Tuning a nanobody against a bacterial N-acetyltransferase

The target is a bacterial N-acetyltransferase. The site spans several strands, neighbouring loops and the edge of a helix, mixing hydrophobic and charged side chains.

Target sequence: MRMRKPPPLTSDSMSNPSSGHPVVLNEDKRRFEANVDGSLAVAEFIKTKDKLILTHTEVPPALSGKGIASLLAKTALQYARSSGLRVMPLCPFMAGYMARHPEWESLLVPGINVA

The starting binder, a 121-residue nanobody: EVQLVESGGGLVQPGGSLTLSCAASGSTSSIYINAWYRQAPGKKRELVAGIDSDGGTVYMDSVKGRFTISRDNAKNSVYLQMNSLRAEDTAVYYCTAIALVRSPRSLSQYWGQGTLVTVSS

Co-folded model of the target and the binder:
């Protein structure tokens, strides 16, 4: 008797776009990426040895209103915290995100305000 | 405010070299980051190299070992030395500065006009 599960009835492994799309760090392109149904949202950065400068956030119109930019922001800030990097939120969306989520304030490069 | 004036772009053969220069004026002591970006036709702008106020540098992988960013604080100038140039390096190159300006203290990014580098035989 074989130790094989029978194949399930037809299913593609389809994720709910709003709940299942991971953010991927693309080190070569200096950006975080969220690919949602073939549309790519990004958060671009400059990374030095001790700083993460969040320079630009772009979400295609097809993905607007789905919380993708906030997902990129949270991921970038978690990365900075785990990597020991201070954050410079040059991008207005990122600055606004940090203003609305003060739990991240301690990551700011000293002297920068987001309010 | 920071003003940036670029120079040094041009036509060069593969394997050749160019030096791009970026002169900064205005509130230059407030600059945290100087960087070079490039944008090829039909492509999005990408970071090429950056230098922070402590002299730390970053390079995109495809230019490491060929390009060198440097800064001369006495001249308020940033340079990109480009060696071993390849066709894929053809782009408009932009100098940028990220500075902390004004009250409340906020970040601003300033850009030069862009200078075209063409690598063609």
């Amino acid at each position: 008797m074989r130790m094989r599960k029978p194949p399930p009835l037809t299913s593609d492994s389809m994720s709910n776009p709003s709940s299942g799309h991971p953010v991927v760090l693309n080190e070569d392109k200096r950006r975080f990426e969220a690919n949602v149904d073939g549309s790519l949202a990004v958060a671009e950065f400059i990374k030095t040895k001790d700083k993460l400068i969040l320079t630009h956030t772009e979400v295609p119109p097809a993905l607007s209103g789905k919380g993708i930019a906030s997902l990129l922001a949270k991921t970038a800030l978690q990365y900075a915290r785990s990597s020991g990097l201070r954050v410079m939120p040059l991008c207005p969306f990122m600055a606004g995100y940090m203003a609305r989520h003060p739990e991240w304030e301690s990551l700011l490069v000293p002297g920068i305000n987001v309010a | 405010e920071v003003q940036l004036v670029e120079s040094g772009g041009g036509l060069v053969q593969p394997g050749g070299s160019l030096t791009l220069s970026c002169a900064a004026s205005g509130s230059t002591s407030s600059i945290y980051i100087n960087a070079w970006y490039r944008q090829a036709p039909g492509k999005k702008r990408e970071l090429v190299a950056g230098i922070d106020s402590d002299g730390g540098t970053v390079y995109m992988d495809s230019v490491k070992g060929r390009f060198t960013i440097s800064r001369d604080n006495a001249k308020n100038s940033v340079y990109l030395q480009m060696n071993s140039l390849r066709a894929e390096d053809t782009a408009v190159y932009y100098c940028t500065a990220i500075a902390l300006v004004r009250s409340p203290r906020s970040l601003s990014q300033y850009w030069g006009q862009g200078t075209l580098v063409t690598v063609s035989s």

Every structure and binding outcome here is a computed prediction, with no laboratory measurement behind it. Numbering runs sequentially along each chain rather than following an antibody scheme. Each variant makes one replacement in the baseline, the best binder so far, and is compared with it.

1. Problem: The binder's CDR2 residue Y59 hydrogen-bonds through its backbone to target R30. Does Y59→I raise predicted binding? Solution: It doesn't; predicted binding is flat, and the baseline stays. I59 only grazes R30, while binder M60 now rests against it, perhaps compensating.

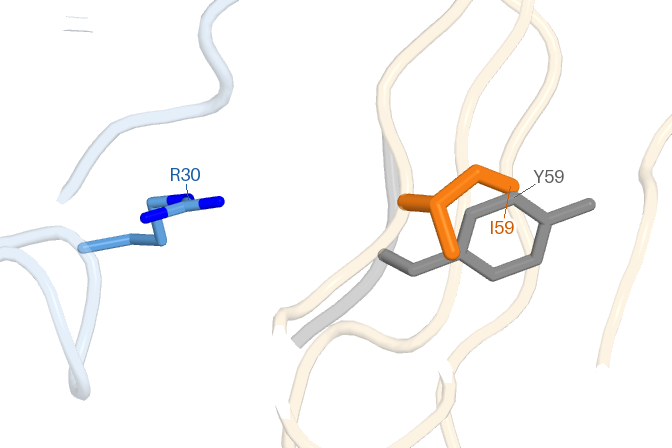
Y59→I beside target R30, with the old side chain gray, the new one orange and target residues blue, as in all close-ups. The close-ups each come from a single predicted structure, whose polar contacts are dashed; the text goes by what most predictions agree on, which may be fewer bonds.

2. Problem: In CDR3, I98 sits against target L90. Does the I98→R variant lose or gain predicted affinity? Solution: It is predicted to lose a great deal and is dropped. No reliable pose emerges, but a charge probably suits this hydrophobic spot poorly.

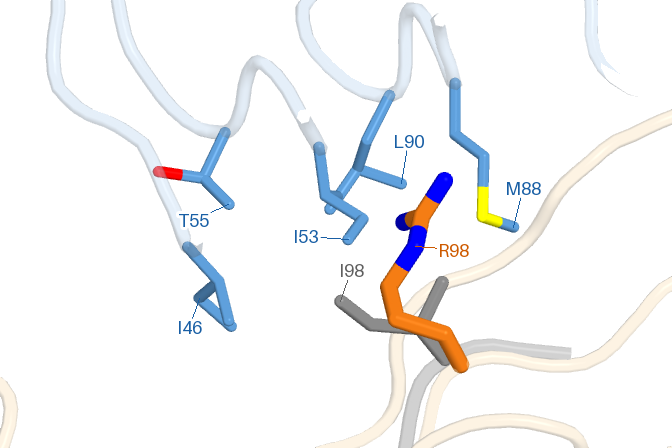
I98→R, overlaid on the earlier pose, with target I46, I53, T55, M88 and L90.

3. Problem: CDR3's R105 only brushes target G111 and N113. What does R105→G do to predicted affinity? Solution: It raises it, giving a new baseline. G105 forms a backbone-to-backbone hydrogen bond with target N113, and binder Y32, D52 and L100 gain contacts with target V109, T48 and I112, respectively. Glycine's flexibility may let the loop settle closer.

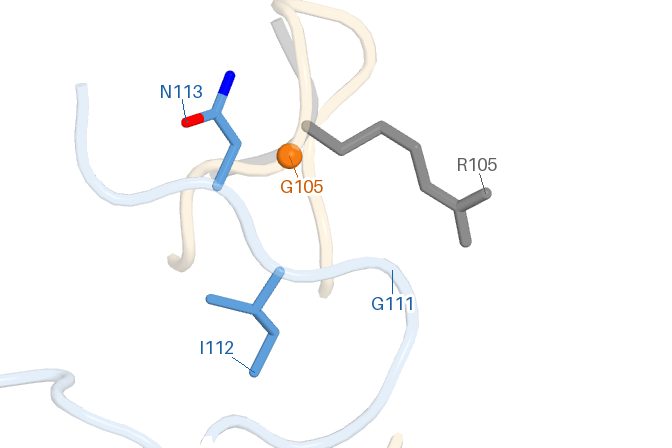
R105→G with target G111, I112 and N113.

4. Problem: CDR2's G56 has no consistent target contact. Does the G56→L variant gain or lose modelled affinity? Solution: Modelled affinity falls steeply, so glycine stays. L56 does reach target T48 and K49, so contacts alone don't explain the loss. A bulky hydrophobic group may fit badly along this polar edge.

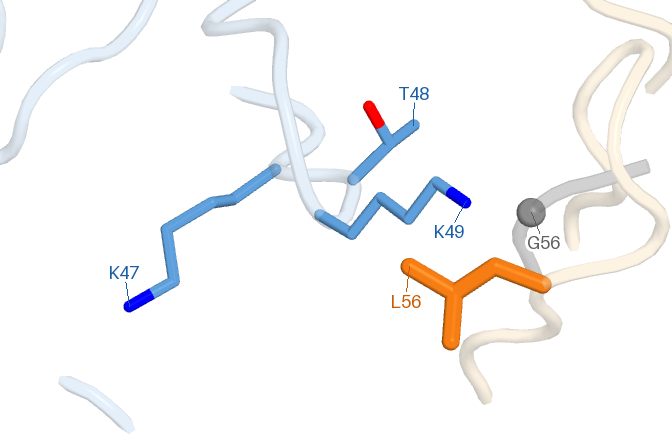
G56→L with target K47, T48 and K49.

5. Problem: CDR3's L107 nestles among target M88, P89, L90 and I112. Does L107→W damage the interface? Solution: Yes, predicted binding suffers badly, and leucine stays. W107 keeps target L90 and reaches A95 but leaves the other three, while binder D52 comes off target T48. The double ring is probably too large for leucine's place.

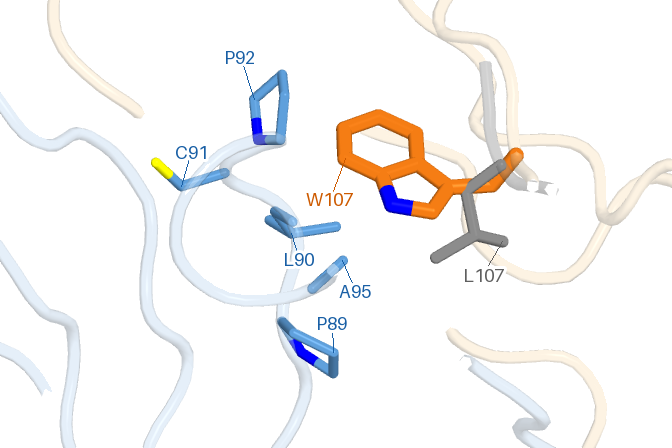
L107→W, with the old binder overlaid on the new pose, near target P89, L90, C91, P92 and A95.

6. Problem: CDR2's V58 makes only glancing contact with target I46 and K47. Is V58→T predicted to enhance affinity, reduce it or be neutral? Solution: It is computed to enhance it and joins the baseline. T58 lies against target K47 and hydrogen-bonds to its backbone. Threonine likely helps by adding a hydroxyl while keeping valine's shape.

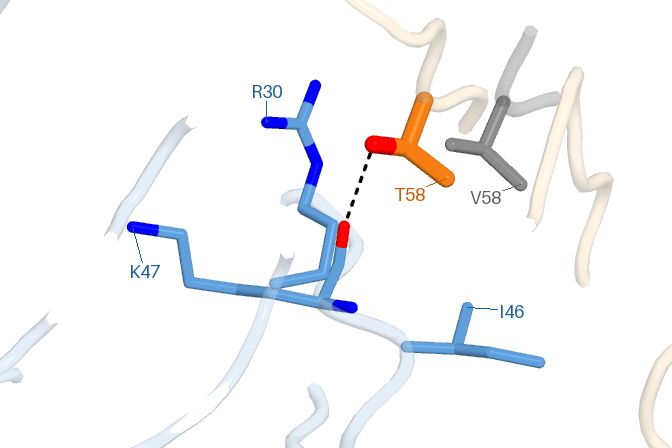
V58→T with target R30, I46 and K47.

7. Problem: Binder G56 now lightly touches target T48. Does G56→R raise predicted binding? Solution: It doesn't; it lowers it sharply and is discarded. The pose is uncertain, though a long, positive side chain may be unwelcome near target K49 and K51.

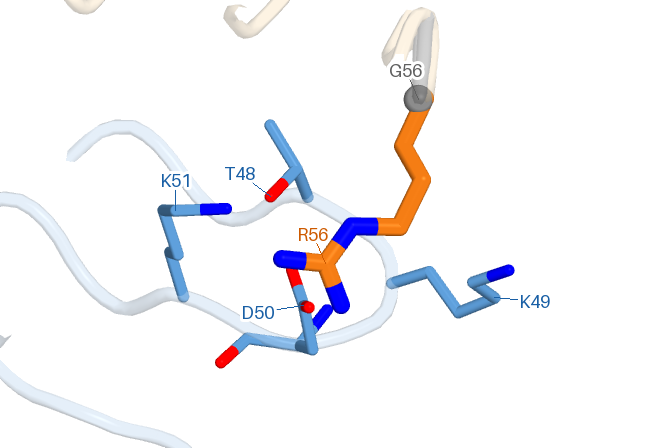
G56→R, overlaid on the earlier pose, with target T48, K49, D50 and K51.

8. Problem: CDR3's S108 skims target L90. Does the S108→M variant lose or gain expected affinity against the baseline? Solution: Neither is predicted, so serine stays. Methionine also just skims L90, suggesting that extra length finds little to grip here.

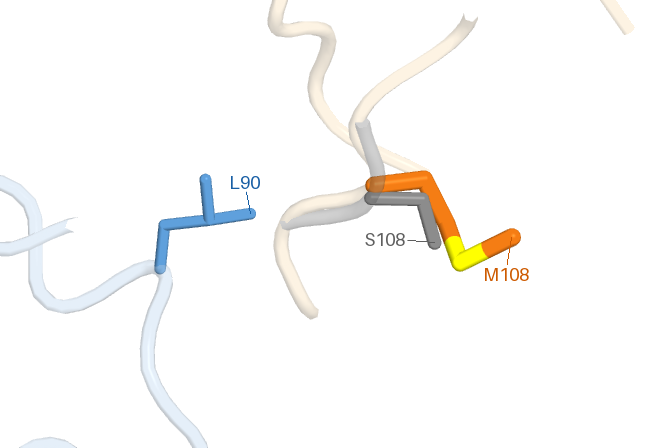
S108→M with target L90.

9. Problem: Binder G105 shares a backbone hydrogen bond with target N113. What does G105→R do to modelled affinity? Solution: It lowers it, and glycine stays. Arginine hardly reaches N113, binder Y32 loses a hydrogen bond to the backbone of target P110, and binder L100 leaves target I112. The side chain seems to unsettle contacts beyond its own.

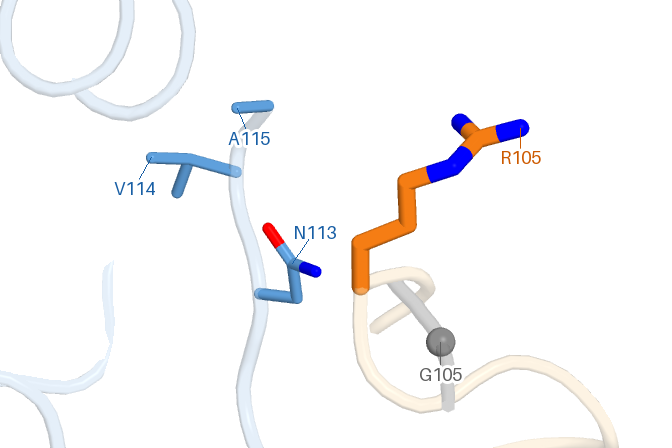
G105→R with target N113, V114 and A115.

10. Problem: G105→M replaces the same binder glycine, bonded to target N113, with an uncharged residue. Does this variant gain or lose predicted affinity? Solution: It is predicted to lose affinity and is set aside. M105 has no lasting target contact, and the same binder Y32 and L100 contacts vanish. This points to added bulk or lost flexibility, rather than charge alone.

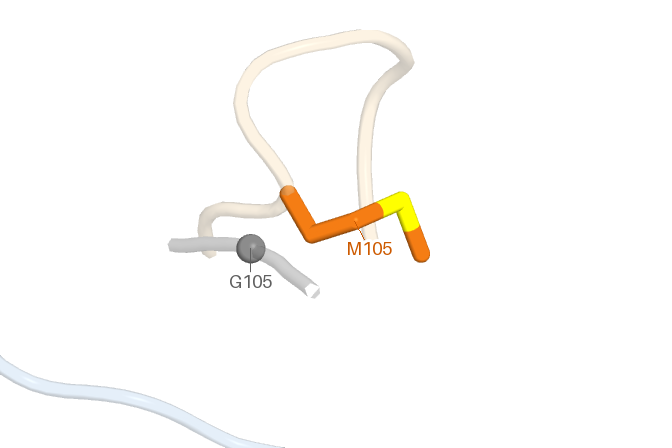
G105→M, with no target residue close enough to draw.

11. Problem: Binder L107 still contacts target M88, P89, L90 and I112. Does L107→Y damage the interface? Solution: Yes, binding is expected to suffer greatly, so the baseline stands. The pose shifts, and Y107 retains only M88 and I112. Binder Y32 trades target V109 and P110 for K51, binder I33 meets target I46, and binder D52 loses its hydrogen bond to target T48. Again, an aromatic ring appears not to fit.

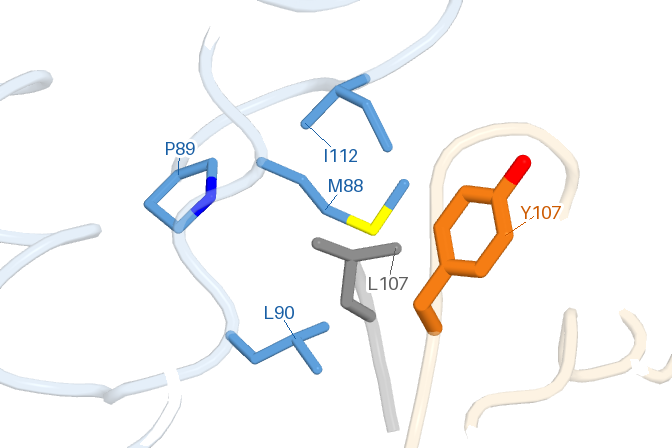
L107→Y with target M88, P89, L90 and I112.

12. Problem: Binder G56 sits just within reach of target T48. Is G56→N predicted to be affinity-enhancing, affinity-reducing or neutral? Solution: The prediction is affinity-enhancing, and this becomes the baseline. N56 leans on target K49. Compact, polar and neutral, asparagine may suit an edge where greasy leucine and long, charged arginine do not.

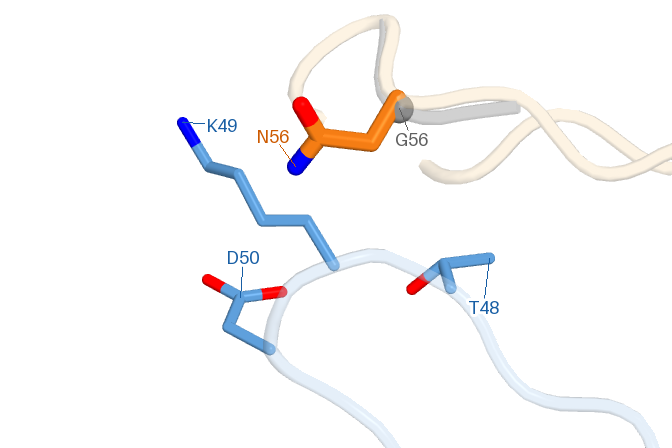
G56→N with target T48, K49 and D50.

13. Problem: CDR2's D52 lies near the like-charged target D50 and presses against target T48 and K51, forming a hydrogen bond and a salt bridge, respectively. Does D52→W raise predicted binding? Solution: It doesn't; predicted binding drops steeply, and aspartate stays. There is no dependable pose, but tryptophan cannot form the salt bridge and probably crowds its neighbours.

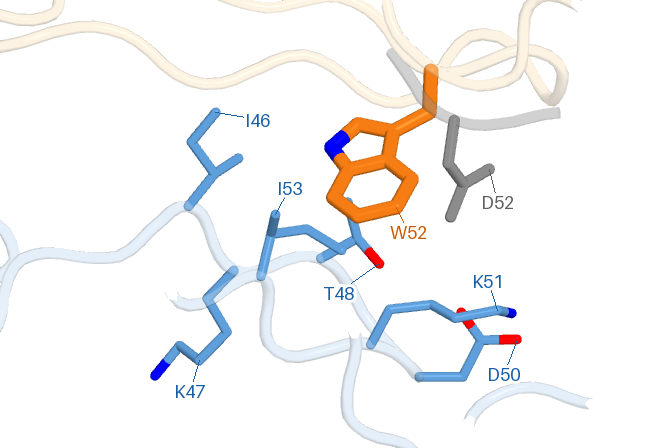
D52→W with target I46, K47, T48, D50, K51 and I53.

14. Problem: CDR3's S106 makes faint contact with target N113. Does the S106→F variant lose or gain computed affinity? Solution: Neither, so the baseline is unchanged. F106 spreads over target N113, V114 and A115, yet these contacts bring no evident benefit, possibly because the chain's end is mobile.

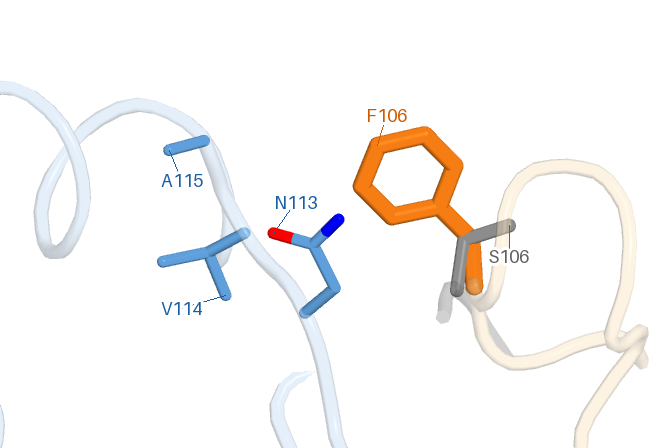
S106→F with target N113, V114 and A115.

15. Problem: CDR2's D54 is also near target D50 and forms a salt bridge with target K51. What does D54→Y do to predicted affinity? Solution: It lowers it greatly, and aspartate stays. With no trustworthy pose, one can only infer that attraction to K51 matters more than repulsion from D50.

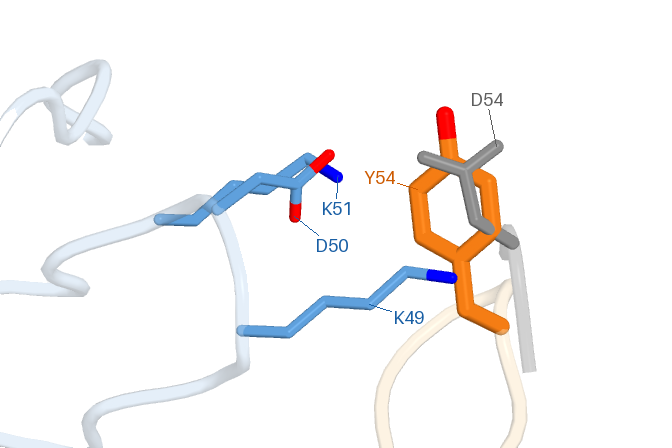
D54→Y with target K49, D50 and K51.

16. Problem: L107→V shortens the binder side chain lying among target M88, P89, L90 and I112. Does this variant gain or lose modelled affinity? Solution: The modelled loss is large, so leucine stays. V107 keeps all but P89, while binder I33 and L100 slip off target M88 and I112, respectively. With larger and smaller residues both faring badly, the position seems to need a close match in shape.

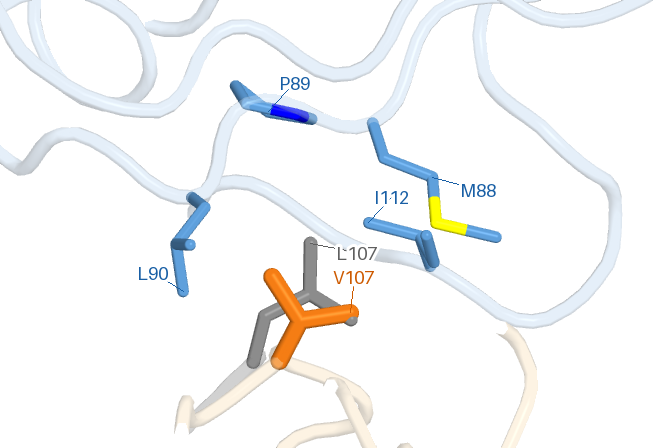
L107→V with target M88, P89, L90 and I112.

17. Problem: CDR1's Y32 rests on target M88 and V109 and hydrogen-bonds to the backbone of target P110. Does Y32→L damage the interface? Solution: No, it is predicted to benefit binding and enters the baseline. L32 keeps only M88, while the backbone of binder P104 gains a hydrogen bond to target N113. The local contacts don't explain the gain; perhaps a smaller residue lets CDR3 sit better.

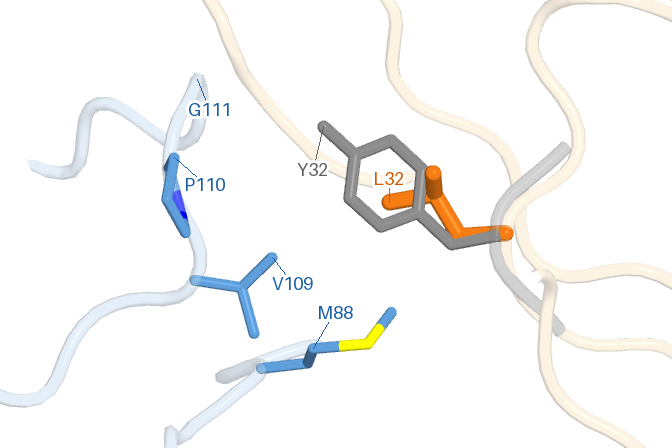
Y32→L with target M88, V109, P110 and G111.

18. Problem: Binder P104 now has that backbone bond to target N113. Is P104→T expected to enhance affinity, reduce it or be neutral? Solution: It is predicted to be neutral, and proline stays. T104 merely brushes N113, suggesting that this bond contributes little by itself.

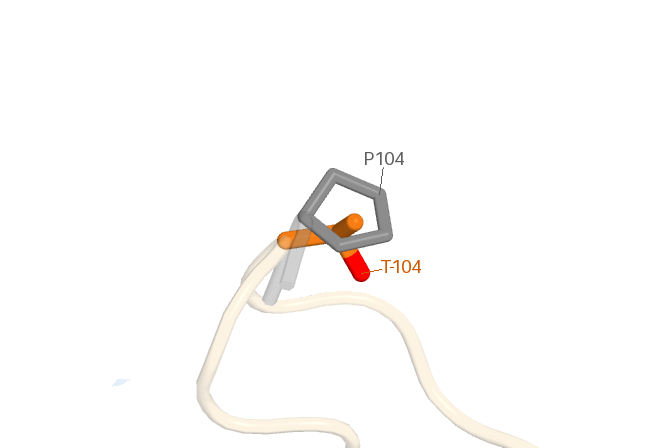
P104→T, with no target residue near enough to show.

19. Problem: Binder Y59 still bonds through its backbone to target R30. Does Y59→D raise predicted binding? Solution: It doesn't; predicted binding holds level, and tyrosine stays. D59 keeps the bond, binder M60 meets target K29 and R30, and binder K44 forms a salt bridge with target E58. These additions bring no clear advantage, and the side chain at 59 seems to matter little.

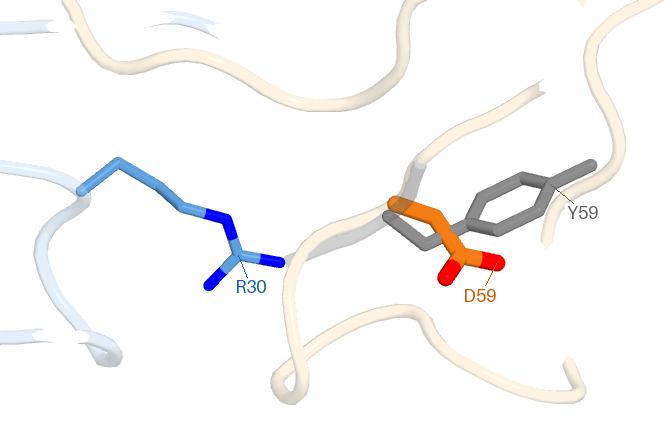
Y59→D with target R30.

The best design overall is variant 17, carrying Y32→L + G56→N + V58→T + R105→G. It is predicted to bind far better than the start, and its interface is modelled with confidence.

Final sequence: EVQLVESGGGLVQPGGSLTLSCAASGSTSSILINAWYRQAPGKKRELVAGIDSDGNTTYMDSVKGRFTISRDNAKNSVYLQMNSLRAEDTAVYYCTAIALVRSPGSLSQYWGQGTLVTVSS

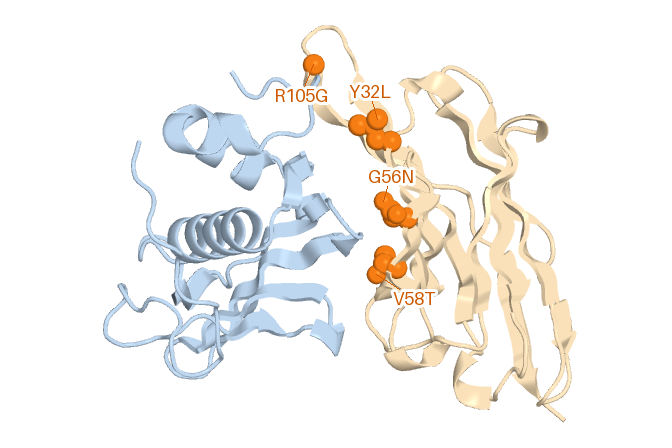
The final complex, with the target pale blue, the binder pale orange and side chains that differ from the start as orange spheres.

What does this target want from a binder? The predictions favor closely fitted hydrophobic side chains over target M88, P89, L90 and I112. Binder L107 is central, supported by L32, I33, I98 and L100. At binder position 105 they favor glycine, whose backbone pairs with target N113.

Along target K47 to K51, they favor compact polar residues in CDR2: D52 and D54 for salt bridges to target K51, N56 against target K49, and T58 for a hydrogen bond to the backbone of target K47.

On the binder, the predictions argue against tryptophan, tyrosine or valine at 107, arginine at 98, long side chains at 105, leucine or arginine at 56, and aromatics in place of D52 or D54. The replacements tried at 59, 104, 106 and 108 leave predicted binding about the same, even when they add contacts.